A lone tryptophan juts from a helix at the binding site on this target, a kinesin light chain sequence from Bdelloidea. The binder is a nanobody, numbered sequentially rather than by an antibody scheme. All structures and binding changes here are computed, not measured.

Target: MSGEDKDEAEGVVCRSIINYEKALTVQKEQLPSDHPDIARTLFNMGHCYVALTNYDQGLKLMTEALEICRKSLPSNHSDLALTYSSLGSLYVILKQNELALEYFVKASEIHYAAGKPDKRDLWITETSIRRTFS

Starting design: EVQLLESGGGLVQPGGSLRLSCAASGRTGLTPFLAWFRQAPGKERELVSEIDVDDSTDYADSVKGRFTISRDNSKNTLYLQMNSLKPEDTAVYYCNAAVYEDFRIKDYWGQGTLVTVSS

The predicted pose of the binder on its target:
């Protein structure tokens, strides 16, 4: 991808953040503060900031999404597992492999407790654990 | 969303080499894995090689030592260098991105590029 293609991709991400901020404003006016739709918006916004290499803001938003998911979802819910594995991947980027491993292990435990985990999600989590050890 | 476009396939004799490229556009969020898959006629799609967010790599046993996955983040491009090609490597090769999105892992796929290895 050329420098022009990178600039276009960043423009798309910036527009997505603006739309998520608008959605979040409406959600906070109309929904309880621990509603899972708010967590979904925060999760997606956090990933947009990671795409812009704003890791601090990405981490902040994704951690807020995790806290909402912990309050509003069963402890074995697949969304909670995906939030943990997503944060694990961010900690790998940040070179914090011990934290990354802790988060991937939590995601794996939730998947096994769920009884019928998505095979692709589980495979990615288990592979991430193996690679983070190595 | 993410769009993936493969290139570099073609016809080559056994022992030859090809380099596949996959250009990514519309990138959002974390991509825990980028990968190459292949599908031979009448067979299921199979993993060939993968690369993690920290550039750690892995390979199917059948291609170890012959294929090399790499990426150039400044160009949002994934590569597969294929050396010492065999007729058994004949397949459509697909670029894959696994992306965290909406509390799930979404797989994005390219359209594929045909590699034919024949005498």

Q: The binder's Phe103, in CDR3, rests against target Ala39, Arg40, Phe43, Cys69 and Asp79. Does Phe103Tyr help or harm predicted binding?

A: It harms it. The mutant has no reliable pose, but this pocket may lack room for an added hydroxyl.

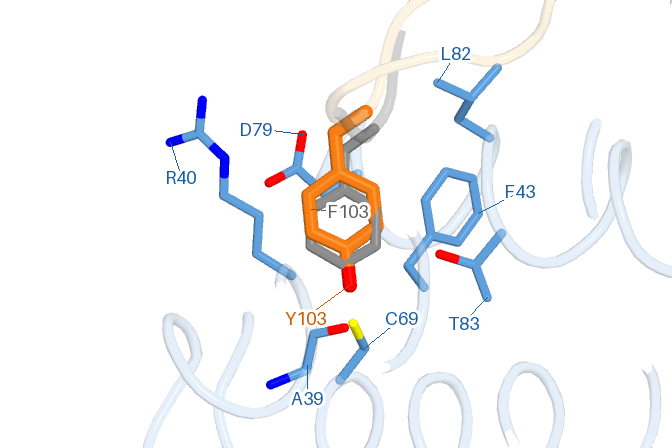
Phe103Tyr near target Arg40, Phe43 and Cys69, with the old side chain gray, the new one orange and target residues blue. Only one of the repeated predictions is pictured each time, with dashes for its possible hydrogen bonds; the text follows the consensus of the predictions, so the two can differ.

Q: Tyr100 in CDR3 touches target His47, Leu82, Ser85 and Ser86, and hydrogen-bonds to Ser89 and the Ser85 backbone. If Tyr100Leu were made, would predicted binding suffer?

A: Yes, severely. The mutant cannot be placed with confidence. Leucine lacks both the ring and the hydroxyl that probably suit this serine-lined surface.

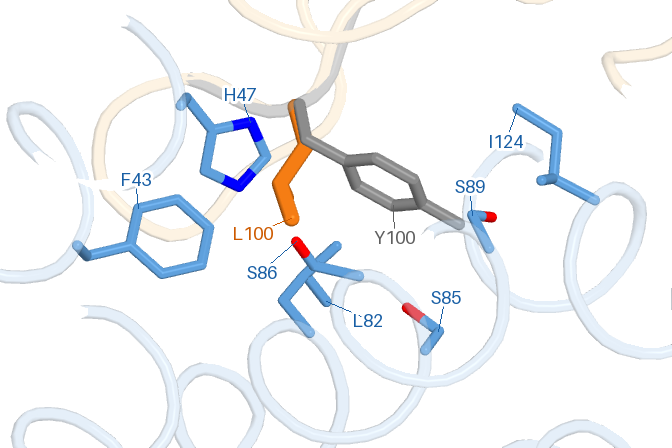
Tyr100Leu, laid onto the earlier pose, near target His47, Ser85 and Ser89.

Q: Asn96, at the base of CDR3, hydrogen-bonds to target Arg120. What would you anticipate from Asn96Pro?

A: A steep predicted decline. No dependable pose emerges. Proline cannot supply that bond and may also distort the backbone leading into the loop.

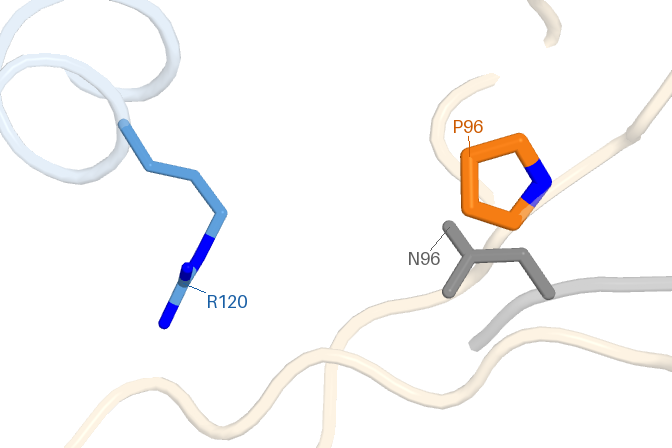
Asn96Pro beside target Arg120.

Q: Asp102 in CDR3 hydrogen-bonds to target Asn44 through both backbone and side chain. Is Asp102Gly expected to help or harm binding?

A: To harm it. Only the backbone bond survives, and although binder Tyr100 gains a bond to target Ser85, that apparently cannot offset the missing side chain or a floppier loop.

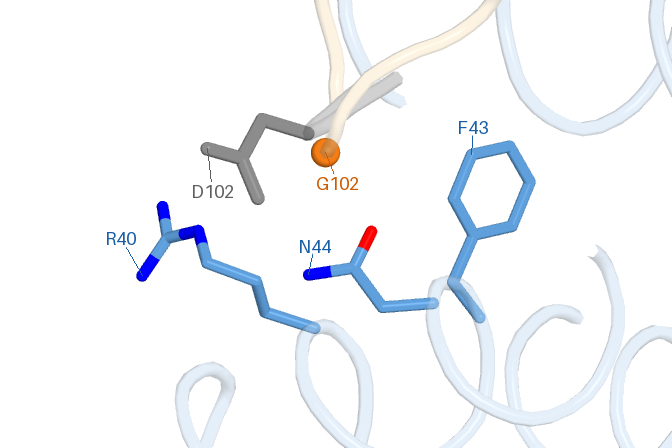
Asp102Gly near target Arg40, Phe43 and Asn44.

Q: Leu30 in CDR1 nestles among target His47, Val50, Ser86, Ser89 and Leu90, with a backbone hydrogen bond to His47. Would modelled binding suffer with Leu30Glu?

A: Yes, it would. The pose is uncertain, but burying a charge beside valine and leucine is probably costly.

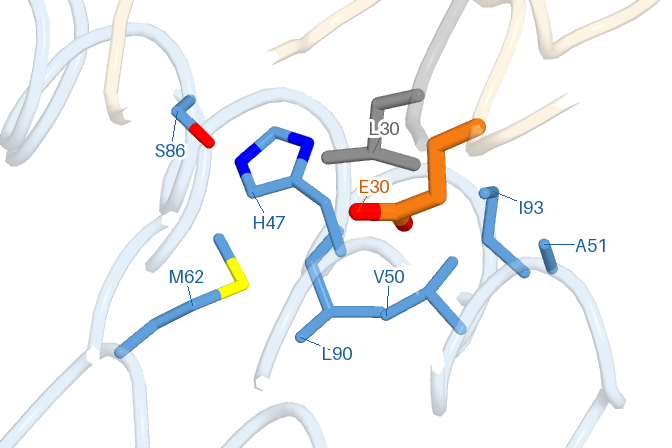
Leu30Glu, laid onto the earlier pose, near target His47, Val50 and Leu90.

Q: Glu50 in CDR2 lies against target Trp123 and Arg131, forming a salt bridge with the arginine. If you tried Glu50Asp, what would you anticipate?

A: A predicted improvement, so this mutant displaces the start as the best design so far. Aspartate keeps the salt bridge but gives up the packing. Binder Tyr100 gains a hydrogen bond to target Ser85, while binder Leu47 leaves target Trp123 and binder Leu30 loses its backbone bond. A shorter acid may hold the arginine with less strain, though the contacts do not clearly explain the gain.

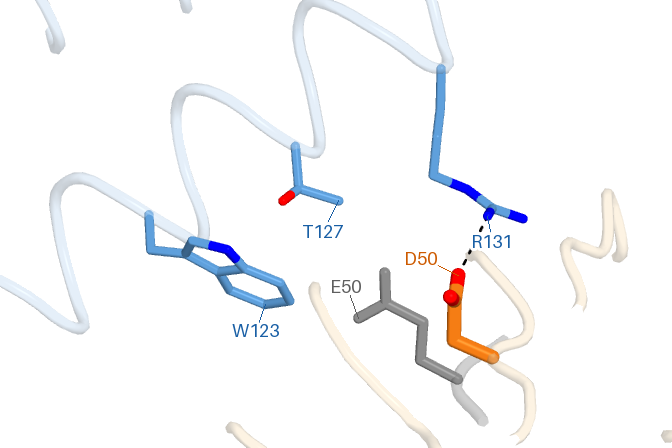
Glu50Asp near target Trp123, Thr127 and Arg131.

Q: Binder Phe103 still occupies the pocket of target Ala39, Arg40, Phe43, Cys69 and Asp79. Does Phe103Leu help or harm computed binding?

A: It helps, and is carried forward with Glu50Asp. Leucine retains Arg40, Phe43 and Asp79. New contacts also form with the target's N-terminal tail: framework Ala23 touches Ser2, Ser25 touches Glu4, and Ala24 pairs backbones with Glu4. A somewhat smaller hydrophobic side chain may let the whole binder settle more comfortably.

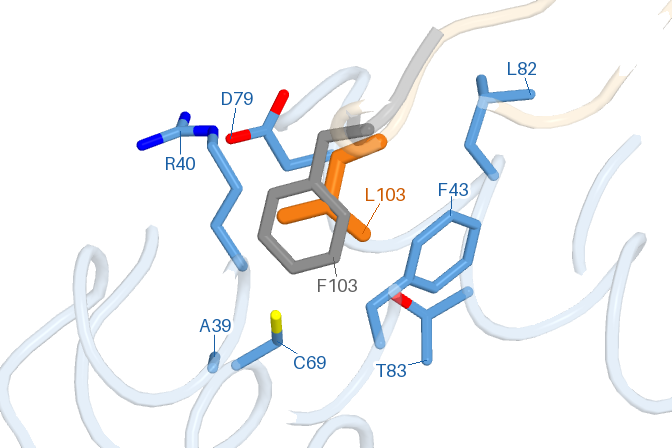
Phe103Leu near target Arg40, Phe43 and Asp79.

Q: Asp52 in CDR2 leans on target Arg131. If Asp52Lys were made, would predicted binding suffer?

A: Yes, greatly. Lysine touches target Thr127 and Arg131, bringing two positive charges together, so repulsion is the likely cause. Binder Asp58 gains a salt bridge to that arginine, but the three new tail contacts vanish.

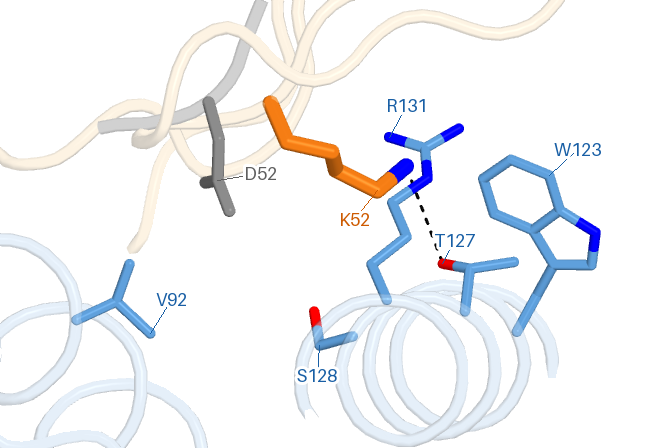
Asp52Lys near target Thr127 and Arg131.

Q: In the best design so far, binder Leu30 touches target His47, Val50, Ser89, Leu90 and Ile93, and again has its backbone bond to His47. What would you expect from Leu30Phe?

A: A large decline in modelled binding. The ring meets the same five residues, but the backbone bond and the three tail contacts go. Its bulk may push the binder out of position.

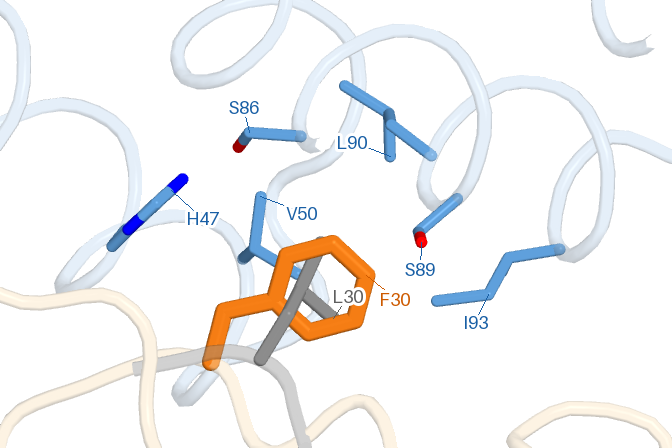
Leu30Phe near target His47, Val50, Leu90 and Ile93.

Q: Ile105 in CDR3 sits against target Leu82, Asp121 and Ile124. Does Ile105Tyr help or harm predicted binding?

A: It harms it badly. Tyrosine keeps those neighbours and hydrogen-bonds to target Ser85, and binder Leu47 regains target Trp123, yet the three tail contacts are lost. This spot probably suits a compact hydrophobic residue better than a long ring.

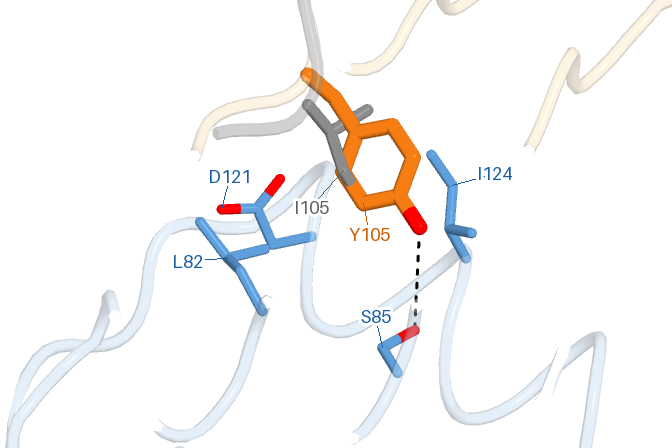
Ile105Tyr near target Leu82, Ser85, Asp121 and Ile124.

Q: The backbone of Gly26 in CDR1 hydrogen-bonds to target Glu4. Would computed binding suffer with Gly26Ser?

A: Yes. Serine finds no lasting partner, and the three neighbouring tail contacts disappear, although binder Arg27 gains a salt bridge to target Glu10 and contacts with Ala51. Glycine may allow a backbone shape that serine disfavors.

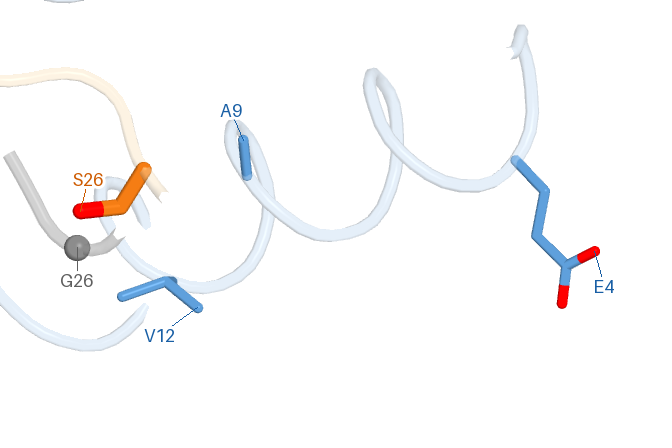
Gly26Ser near target Glu4, Ala9 and Val12.

Q: Binder Tyr100 now touches target Phe43, His47, Leu82, Ser85 and Ser86, with hydrogen bonds to Ser85, Ser86 and Ser89. What would you anticipate from Tyr100Pro?

A: A sharp predicted decline. Proline keeps Phe43, His47 and Leu82 but reaches none of the serines. A few contacts form elsewhere, while the three tail contacts go. As with leucine, the missing ring and hydroxyl are the likely reason.

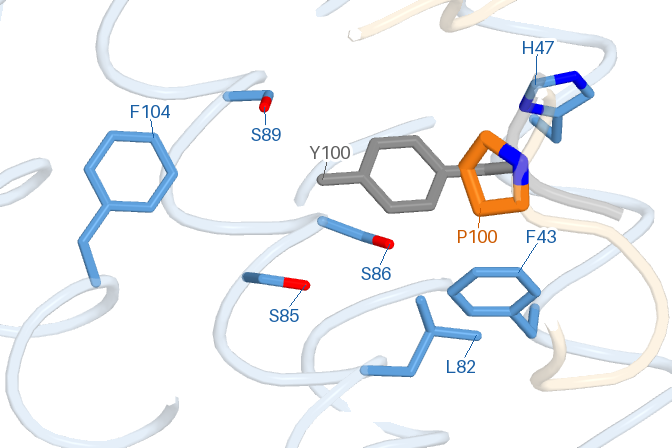
Tyr100Pro near target Phe43, His47, Leu82 and Ser85.

Q: Binder Leu103 touches target Arg40, Phe43 and Asp79. Is Leu103Val predicted to help or harm binding?

A: To harm it, by a wide margin. Valine has the same partners, so local contacts explain little. Binder Asp102 gains a backbone bond to target Arg40, and the three tail contacts are lost. Valine, shorter and branched nearer the backbone, may underfill the pocket or shift the loop.

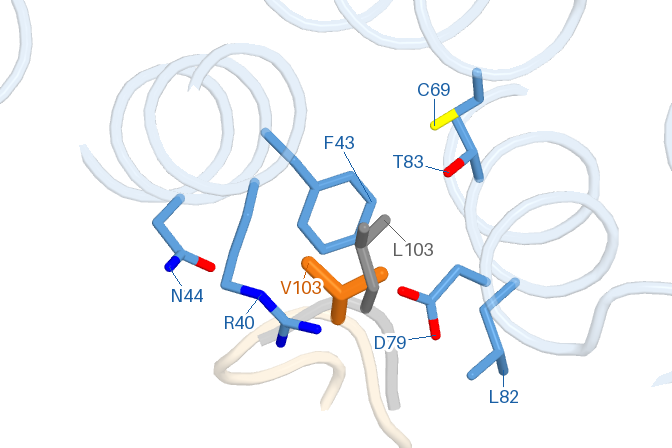
Leu103Val near target Arg40, Phe43 and Asp79.

Q: Binder Asp52 still rests on target Arg131. If Asp52Phe were made, would binding suffer?

A: No, it is predicted to improve, and the replacement is kept. The ring spans target Val92, Ser128 and Arg131, plausibly adding nonpolar contact without lysine's repulsion. Binder Leu47 and Leu103 pick up target Trp123 and Cys69, respectively, while links to target Lys6, Asp121 and Arg130 lapse.

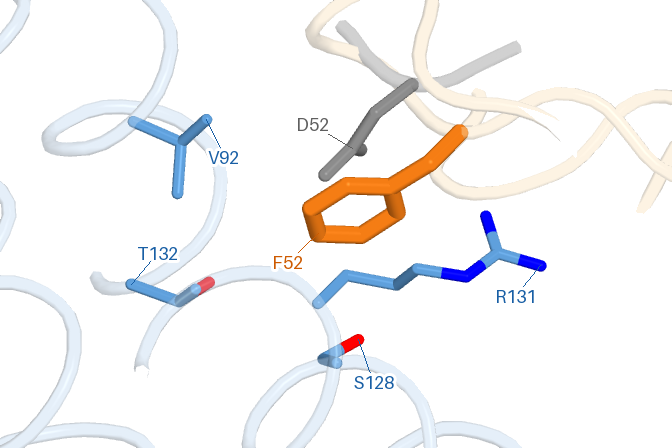
Asp52Phe near target Val92, Ser128 and Arg131.

Q: Binder Asp102 now touches target Arg40 and keeps both hydrogen bonds to Asn44. If you tried Asp102Gln, what would you anticipate?

A: A decline in predicted binding. Like glycine, glutamine retains only the backbone bond. Binder Leu30 gains target Ser86, but the three tail contacts go. Aspartate's short reach and negative charge probably fit better beside the target's Asn44 and Arg40.

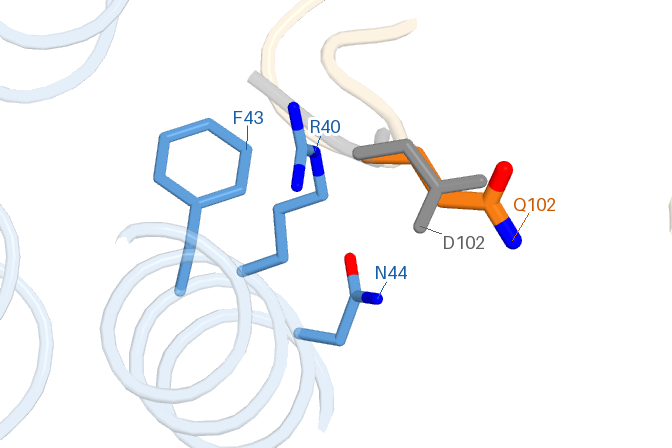
Asp102Gln near target Arg40, Phe43 and Asn44.

The best design overall carries Glu50Asp, Asp52Phe and Phe103Leu. It has a confidently modelled interface and is predicted to bind far better than the start.

Final design: EVQLLESGGGLVQPGGSLRLSCAASGRTGLTPFLAWFRQAPGKERELVSDIFVDDSTDYADSVKGRFTISRDNSKNTLYLQMNSLKPEDTAVYYCNAAVYEDLRIKDYWGQGTLVTVSS

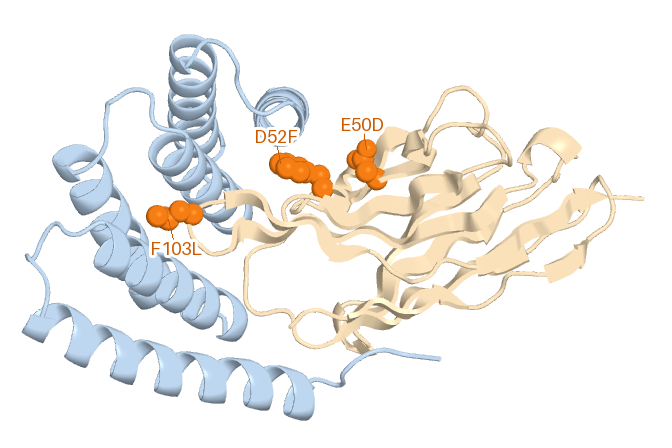
The whole final complex, with the target pale blue, the binder pale orange and the side chains that differ from the start as orange spheres.

The predictions favor an interface anchored by the binder's CDR3: tyrosine at 100 against the target's serines, asparagine at 96 for target Arg120, and aspartate at 102 for target Asn44. Medium-sized aliphatic side chains fare best at binder positions 30, 103 and 105. Beside target Arg131, they favor a short acid at binder position 50 and an aromatic ring at 52. Glycine at binder position 26 appears to support contact with the target's tail, though that contact fades in so many weaker mutants that its loss may be a symptom rather than a cause.

In the binder, the predictions argue against a positive charge at 52, an acid or ring at 30, tyrosine at 103 or 105, valine at 103, and proline at 96 or 100.